# Designing a minibinder against ureidoglycolate dehydrogenase

Our target is ureidoglycolate dehydrogenase from Enterobacteriaceae, possibly just one domain of it. The site combines a helix near the start of the chain with a short strand and its flanking helices near the end. Our binder has 92 residues, forming three helices and a strand. Every structure and binding outcome we discuss comes from computational prediction, with nothing measured in the laboratory.

The target: MASKNTSHCGALSYFAERATRQGAIAIVMTQTDTCVAPYGGAERFLGTNPLAFGFPVKDEAPMIVDMATSAVAFGKILHAKETGQPVGEGLALDKEGNVTTDPHKIENLLPFGKHKGSGIALAIDALTGILMGANFGNHIVRMYGDYDKMRKLASLVIAIDPDKLGNAFFAATMKTMRDELRAVRPVPGVEKVLAPNDPQMAYKAKCQREGIPVAEGIYQYLTSEN

The starting binder: GKELLLEVEKEGKELLKQLEKNPKDKKAQKLFKENANIFIDMLLDFQVEAAKGASKEDKKDFKKFFKSMMKMIKKVQKLGVPLQIHFRVYKN

This is the structural model for those sequences.
């Protein structure tokens, strides 16, 4: 649980949220280091390549959609290692390219939705690495020849002003849509349909109440003198 | 990476200055709490990146950021702003 929601929220949510304060729609994407095999592949070629959207909502917090294109967040694998629990089926591959549920055998992650997440991760590479100066797949690794000086991974922010497109009621209509979404009849076993980012906000509130989970070694490092 | 650390830190410092002038400014309190939520996300993400083998430089940059943010949070708490930031340290 502690690491389940963290891969969705950091950098991309910040930029998306900041853009919506000015009434803009934000599309934010980031290329990451390779750790995901493409659909049908056994070897890493893609990053988790997160994508975020920010939509202004009248008089309320913006609607933030923030997702990695991998099938599982790396933090969930770490949690599984720590608790001795297997990960779910279809999330990761071992060194031989076989699906594994053993968190200690995981070599590469898989994309979400098979070819769908694989395709979106490639589009993110195209819109970030290639558009911004030619990093993708194995070339990301090769450009790290001087690792102290060459650690560049590309990001893209697209801001769309609904007023310039003639929609002065965009934020108000977004409020109506989100209210109606939350009112959709849930499937059996689900209390209420949640809007994007609702679970992440609930988790952060829990962290504030119960304490932010930090591994002992990490905490010792962060609090040490040097 | 590092650009985000600097932006979040800068926003925190600006909000702290506002709260030092008027600790009861509810808009500034809300915005600082939102900035602290981003800090929580970044700390959780940092633990993942460190486990994946983040560079020594990235870890050092985050450590400086962490200490700066904790200093600001402590000052805001001393001003009487209700803000719950604390840690649950666990063994690997």
């Amino acid at each position: 649980m502690a690491s389940k929601n963290t891969s969705h929220c950091g950098a991309l949510s910040y930029f998306a949220e900041r853009a919506t304060r000015q009434g803009a729609i934000a599309i934010v994407m980031t290329q990451t280091d390779t750790c995901v095999a493409p659909y049908g592949g056994a070897e890493r070629f893609l990053g988790t390549n997160p994508l975020a959207f920010g939509f202004p909502v009248k008089d309320e917090a913006p609607m933030i959609v923030d997702m990695a294109t991998s099938a599982v967040a790396f933090g969930k694998i770490l949690h599984a290692k720590e608790t001795g629990q297997p990960v779910g089926e279809g999330l990761a591959l071992d060194k031989e390219g076989n699906v594994t549920t053993d968190p200690h055998k995981i070599e590469n992650l898989l994309p979400f939705g098979k070819h769908k997440g694989s395709g979106i991760a490639l589009a993110i590479d195209a819109l970030t690495g290639i558009l911004m100066g030619a990093n993708f797949g194995n070339h990301i690794v090769r450009m790290y020849g001087d690792y102290d000086k060459m650690r560049k991974l590309a990001s893209l922010v697209i801001a769309i002003d609904p007023d310039k497109l003639g929609n002065a009621f965009f934020a108000a209509t977004m409020k109506t849509m989100r209210d109606e979404l939350r009112a959709v009849r849930p499937v059996p076993g689900v209390e209420k349909v949640l809007a994007p980012n609702d679970p992440q906000m609930a988790y952060k509130a829990k962290c504030q109440r119960e304490g932010i989970p930090v591994a002992e070694g990490i905490y010792q490092y962060l609090t040490s003198e040097n | 990476g590092k650009e985000l650390l600097l932006e979040v830190e800068k926003e925190g410092k600006e909000l702290l200055k506002q709260l030092e002038k008027n600790p009861k400014d509810k808009k500034a309190q809300k915005l600082f709490k939102e900035n602290a939520n981003i800090f929580i996300d970044m700390l959780l993400d940092f633990q993942v990146e460190a486990a994946k083998g983040a560079s020594k430089e990235d870890k050092k940059d985050f450590k400086k950021f962490f200490k700066s943010m904790m200093k600001m949070i402590k000052k805001v708490q001393k001003l009487g702003v209700p803000l719950q930031i604390h840690f649950r340290v666990y063994k690997n």

Each trial alters the best design so far, the incumbent. Substituted residues always belong to the binder, and the partners they touch belong to the target.

## Trial 1

We begin with p.Glu11Trp and p.Ser55Tyr. Glu11, in the binder's first helix, hydrogen-bonds to Tyr14 and forms salt bridges with Arg18 and Arg21. Ser55, in a loop, has no stable partner.

The resulting complex is likely looser than the incumbent's. Trp11 only rests against Tyr14, and Tyr55 finds nothing. Removing a negative charge from beside two arginines is the plausible cost.

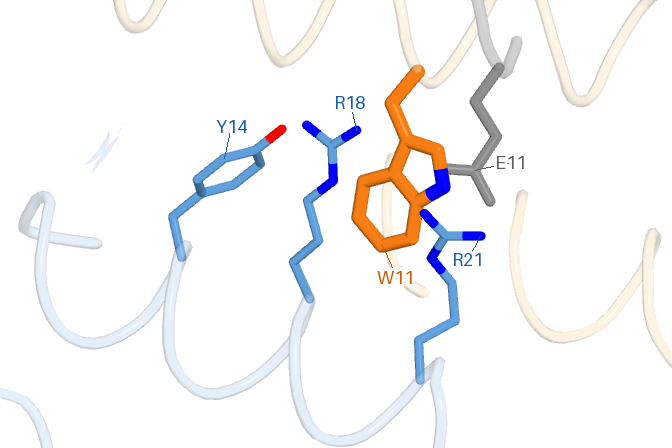
Here is p.Glu11Trp by target Tyr14, Arg18 and Arg21, with the old side chain gray, the new one orange and target residues blue. These views use one predicted model apiece and draw its polar contacts as dashes; the text goes by what most predictions agree on, which may be fewer bonds.

## Trial 2

Now take p.Asp45Tyr and p.His86Asp. Asp45, in the second helix, touches Thr6 and hydrogen-bonds to the backbone of Ser7. Loop residue His86 lies against Glu210 and Gly211 and bonds backbone to backbone with Ile212.

When these are introduced, predicted binding is left essentially unchanged. Tyr45 leans on Cys9, while Asp86 retains only the Ile212 bond. That bond needs no particular side chain, which may explain the tolerance.

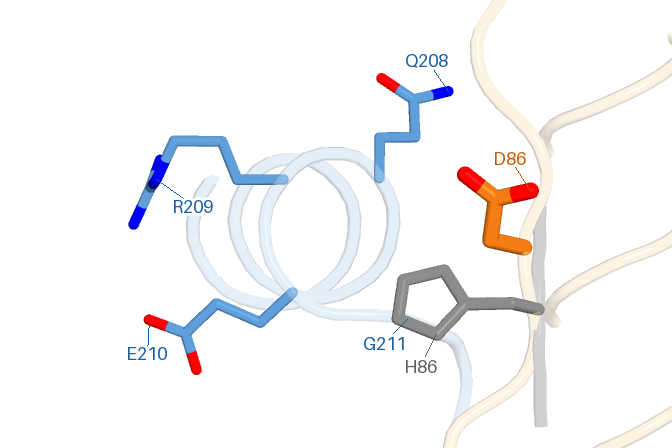
We see p.His86Asp beside target residues Gln208 to Gly211.

## Trial 3

Consider p.Glu7Trp with p.Lys63Val. Glu7, in the first helix, rests on Tyr14. Lys63, in the third, touches Leu222 and hydrogen-bonds to Tyr221, Ser224 and Asn226.

With both in place, modelled binding declines. Trp7 contacts Tyr14 and Phe15, but Val63 merely touches Tyr221 and Leu222, and the binder's Lys59 and Lys60 lose their bonds to Tyr221. Valine cannot hydrogen-bond through its side chain, so the third helix probably loses its hold, though the tryptophan may contribute.

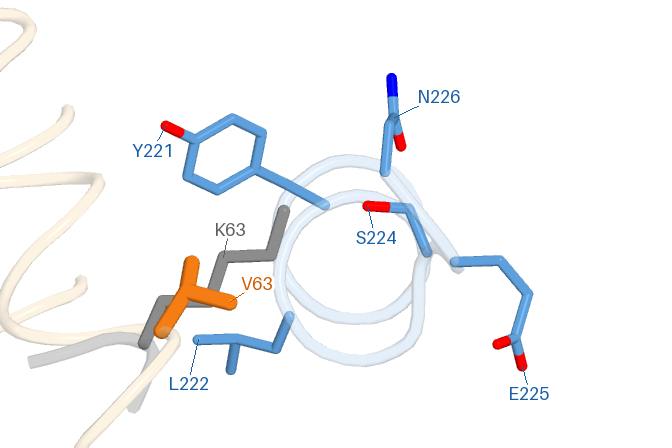
This is p.Lys63Val near target Tyr221, Leu222, Ser224 and Asn226.

## Trial 4

Here we have p.Glu34Lys and p.Phe46Trp, both in the second helix. Glu34 pairs with Arg21 but sits near the like-charged Glu17. Phe46 lies on Ile218 and Leu222.

The pair is expected to yield a looser binder. Lys34 forms a salt bridge with Glu17, and Trp46 adds Tyr221 to its partners. Both look reasonable locally, but the binder's Asp41 and Gln84 lose packing against the target. Perhaps the larger ring shifts the fit.

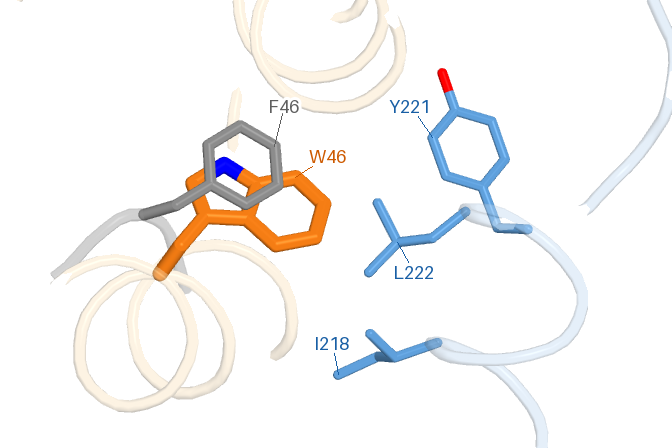
The view shows p.Phe46Trp against target Ile218, Tyr221 and Leu222.

## Trial 5

We turn to p.Asp45Glu and p.Phe46Val. These neighbours face different patches: Asp45 meets Thr6 and Ser7, while Phe46 meets Ile218 and Leu222.

As far as predicted binding goes, the pair is neutral. Glu45 only grazes Ser7, Cys9 and Gly10, and Val46 makes no lasting contact. Apparently neither original side chain is essential, although new packing of the binder's Leu43 on Ile212 may compensate.

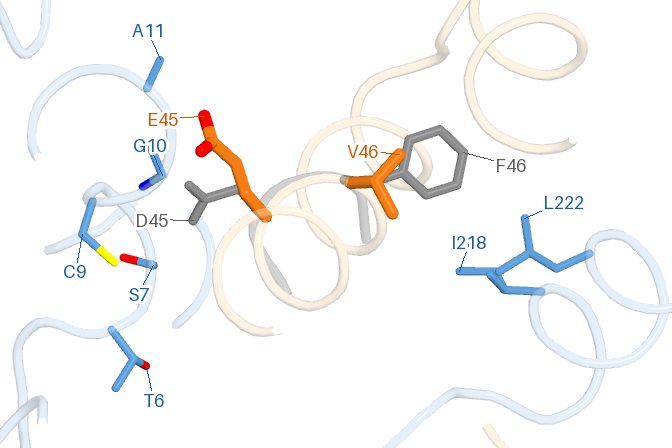
Both p.Asp45Glu and p.Phe46Val appear, with target Thr6, Ser7, Cys9, Ile218 and Leu222.

## Trial 6

The substitutions are p.Glu34Gln and p.Gln47Phe. Glu34 sits between Glu17 and Arg21. Gln47, in the second helix, hydrogen-bonds to the backbone of Pro213 and Ala215 and touches Val214 and Ile218.

In this binder, they do not appreciably alter computed binding. Gln34 gives up an attraction and a repulsion together. Phe47 exchanges hydrogen bonds for nonpolar contact with Ile212, Val214 and Ile218. Each may be a roughly even trade.

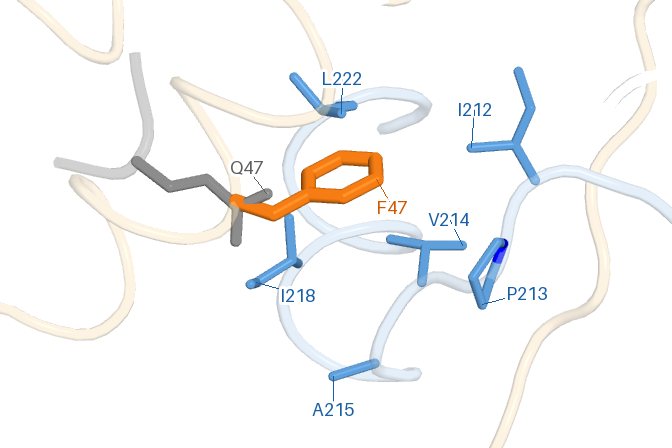
Here p.Gln47Phe is drawn with target residues Ile212 to Ala215 and Ile218.

## Trial 7

Now come p.Asp41Asn and p.Met42Tyr, midway along the second helix. Asp41 touches Cys9 and forms a salt bridge with Lys204. Met42 has no regular partner.

The complex bearing them is likely looser than the incumbent's. Tyr42 reaches Gly10, but Asn41 holds nothing, and the binder's Asn37 loses its hydrogen bond to Gln208. Asparagine is nearly aspartate's shape without the charge, so we suspect the missing salt bridge.

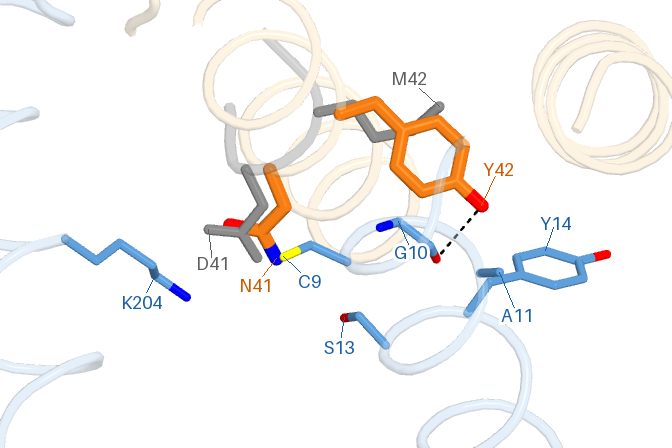
We see p.Asp41Asn and p.Met42Tyr among target Cys9, Gly10, Tyr14 and Lys204.

## Trial 8

Take p.Glu11Thr with p.Asp41Gln. The original acids face positive charges: Arg18 and Arg21 for Glu11, and Lys204 for Asp41.

When these enter the incumbent, predicted binding is weakened. Thr11 scarcely reaches Arg18, and Gln41 settles against Gly10. Polarity alone seems a poor replacement for charge, though we cannot divide the loss between the two positions.

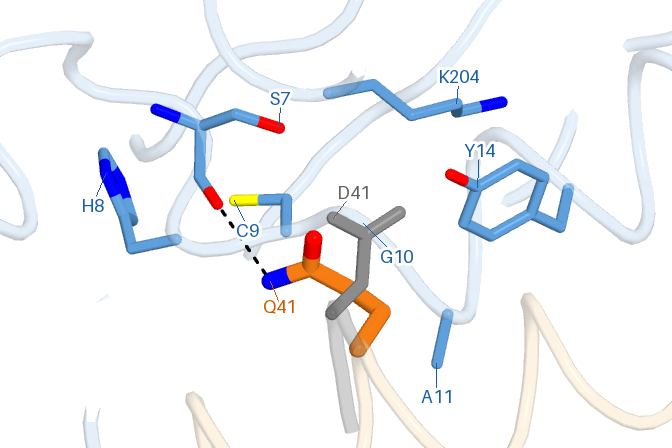
This shows p.Asp41Gln with target residues Ser7 to Ala11 and Lys204.

## Trial 9

At the same positions we try p.Glu11Lys and p.Asp41Ala, again replacing the partners of Arg18, Arg21 and Lys204.

Modelled binding declines. Lys11 brings a positive charge toward the arginines and only brushes Arg18, while Ala41 hardly meets Cys9, Gly10 and Ala11. As with the other replacements here, the salt bridges disappear, which is probably the common cause.

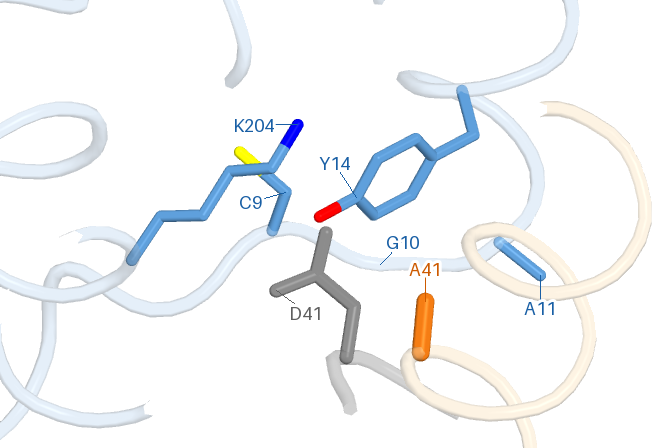
Here is p.Asp41Ala near target Cys9, Gly10, Ala11 and Lys204.

## Trial 10

Consider p.Gln47Tyr and p.Lys63Gln. Gln47 bonds to the backbone at Pro213 and Ala215, and Lys63 to Tyr221, Ser224 and Asn226.

Together they are expected to yield a looser binder. Tyr47 lies on Val214 and Ile218 without the hydrogen bonds. Gln63 keeps bonds to Tyr221 and Ser224 but misses Asn226. Since an aromatic ring at 47 was tolerated earlier, lysine's reach or charge may be what is missing, though the tyrosine hydroxyl could also interfere.

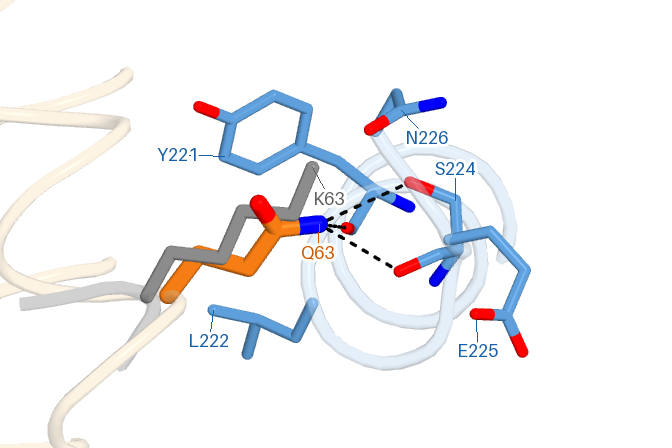
The view shows p.Lys63Gln beside target Tyr221, Leu222, Ser224 and Asn226.

## Trial 11

We move to p.Leu4Val and p.Ala51Lys. Leu4, in the first helix, touches Ala11, Tyr14 and Phe15. Ala51, late in the second, just grazes Leu78.

For predicted binding, the pair is beneficial, and this design becomes the incumbent. Val4 keeps Ala11 and Phe15, while Lys51 forms a salt bridge with Glu82. A long, positive side chain reaching a previously unused acid is the likelier source of the gain, but neither substitution is tested alone.

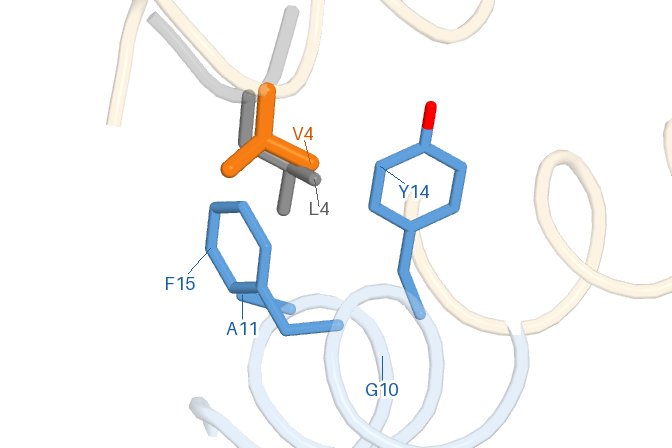
We see p.Leu4Val against target Gly10, Ala11, Tyr14 and Phe15.

## Trial 12

Now take p.Lys52Leu and p.Arg88Lys. Lys52, in the second helix, rests on Phe74. Arg88, in the strand, touches Gly211 and Pro213 and shares backbone hydrogen bonds with Ile212 and Val214.

In this binder, they leave computed binding about where it was. Leu52 leaves Phe74 and only skims Ser3. Lys88 loses Pro213 but keeps Gly211 and the backbone bonds, so one flexible, positive side chain seems able to replace another.

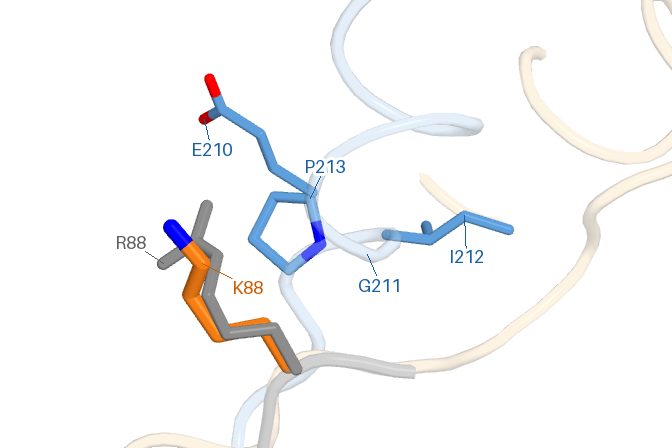
This is p.Arg88Lys alongside target residues Glu210 to Pro213.

## Trial 13

Here p.Glu7Trp is paired with p.Val48Ile. In this incumbent, Glu7 only brushes Tyr14, and Val48, in the second helix, sits against Gly75.

The complex is likely looser than the incumbent's. Trp7 again contacts Tyr14 and Phe15, but Ile48 has no steady partner, and the binder's Ile40 and Asp41 lose packing on Gln208 and Lys204. Extra bulk at either position may displace the second helix.

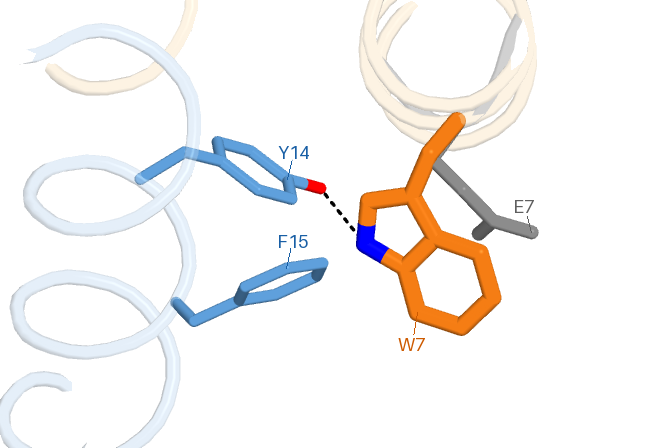
With the old binder laid onto the new pose, we see p.Glu7Trp by target Tyr14 and Phe15.

## Trial 14

The substitutions are p.Glu11Phe and p.Val89Thr. Glu11 here hydrogen-bonds to Tyr14 and pairs with Arg18. Val89, in the strand, lies against Glu216 and Tyr219.

When they are introduced, predicted binding is greatly weakened. Phe11 touches only Arg21, while Thr89 keeps valine's partners. Losing the glutamate's polar bonds probably matters again, although putting a hydroxyl against Tyr219 could add to the cost.

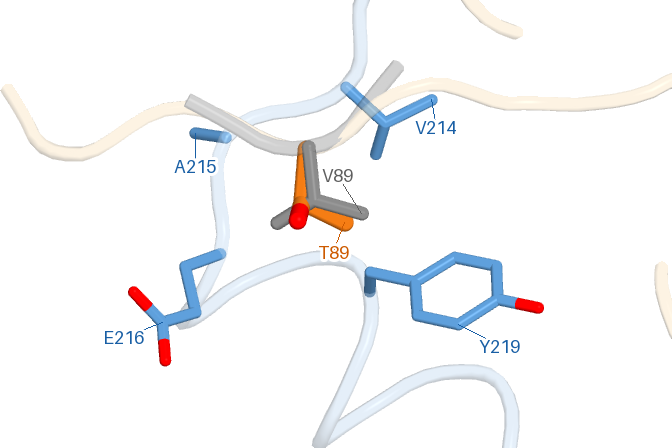
Here p.Val89Thr appears with target Val214, Ala215, Glu216 and Tyr219.

## Trial 15

Consider p.Glu34Lys with p.Asn35Ala. Glu34 pairs with Arg21 while lying near Glu17, and its helix neighbour Asn35 hydrogen-bonds to Arg18.

With these in the incumbent, modelled binding improves, and we carry both forward. Lys34 pairs with Glu17 but now lies near the like-charged Arg21, and Ala35 makes no stable contact. Elsewhere, the binder's Glu7 gains a backbone hydrogen bond to Tyr14, and its Leu43 meets Ile212.

The local contacts do not explain the gain. Alanine may stabilize the helix, and because Lys34 also appeared in trial 4's weaker design, we cannot credit the charge reversal alone.

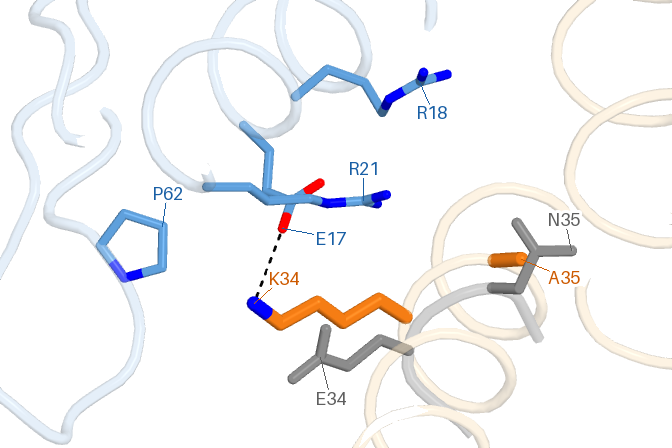
We see p.Glu34Lys and p.Asn35Ala facing target Glu17, Arg18, Arg21 and Pro62.

## Trial 16

We turn to p.Asp45Tyr and p.Arg88Tyr. Asp45 now only grazes His8 and Cys9. Arg88 touches Gly211 and Pro213, with backbone bonds to Ile212 and Val214.

The pair is expected to yield a much looser binder. Tyr45 finds no partner, and Tyr88 keeps all of arginine's contacts, while the binder's Leu43 and Gln84 lose Ile212 and Gln208. These changes hardly explain so large a drop. Tyr45 was tolerated in trial 2, in a different background, so suspicion falls on losing the positive charge or flexibility at 88.

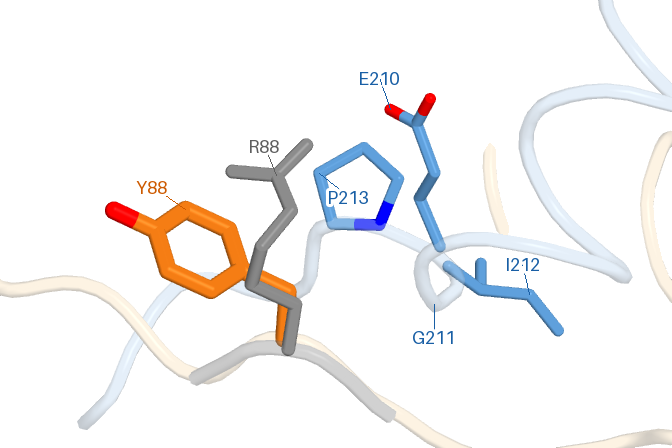
This shows p.Arg88Tyr alongside target residues Glu210 to Pro213.

## What this target wants

The best design overall comes from trial 15, carrying p.Leu4Val, p.Glu34Lys, p.Asn35Ala and p.Ala51Lys. It is predicted to bind better than the starting binder, with a confidently modelled interface.

Its sequence: GKEVLLEVEKEGKELLKQLEKNPKDKKAQKLFKKAANIFIDMLLDFQVEAKKGASKEDKKDFKKFFKSMMKMIKKVQKLGVPLQIHFRVYKN

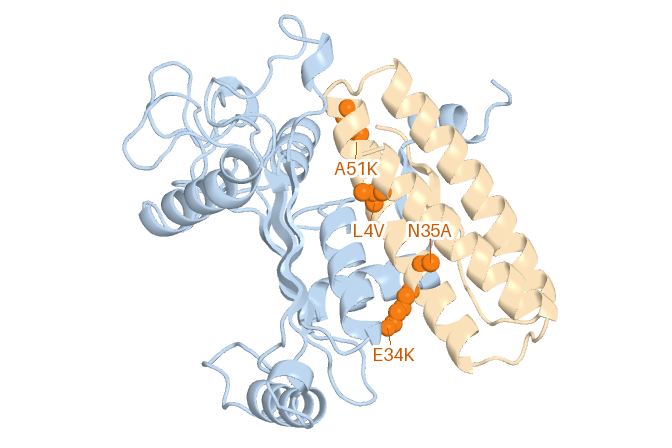
The whole final complex shows the target in pale blue and the binder in pale orange, with side chains that differ from the start as orange spheres.

The predictions favor a binder whose residues 86 to 90 pair, backbone to backbone, with target Ile212, Val214 and Glu216. Nonpolar side chains surround this pairing, with the binder's Ile40, Leu43 and Phe87 covering target Ile212. At the other patch, small nonpolar residues at binder positions 4 and 8 meet target Ala11, Tyr14 and Phe15.

They also favor matched charges: binder Glu11 for target Arg18 and Arg21, and binder Asp41 for target Lys204. Every design replacing either acid fares worse, as does each replacing the binder's Lys63, which bonds to the target's tail. The improving pairs add binder Lys51 opposite target Glu82 and binder Lys34 opposite target Glu17. Binder position 88 appears to suit arginine or lysine, while 45 and 86 seem more permissive.

Because substitutions always come in pairs, these attributions remain inferences. Still, the predictions argue against giving up the salt bridges at binder positions 11 and 41, and against large aromatic replacements at 7, 11 and 88 or tryptophan at 46, even where the ring makes extra contacts.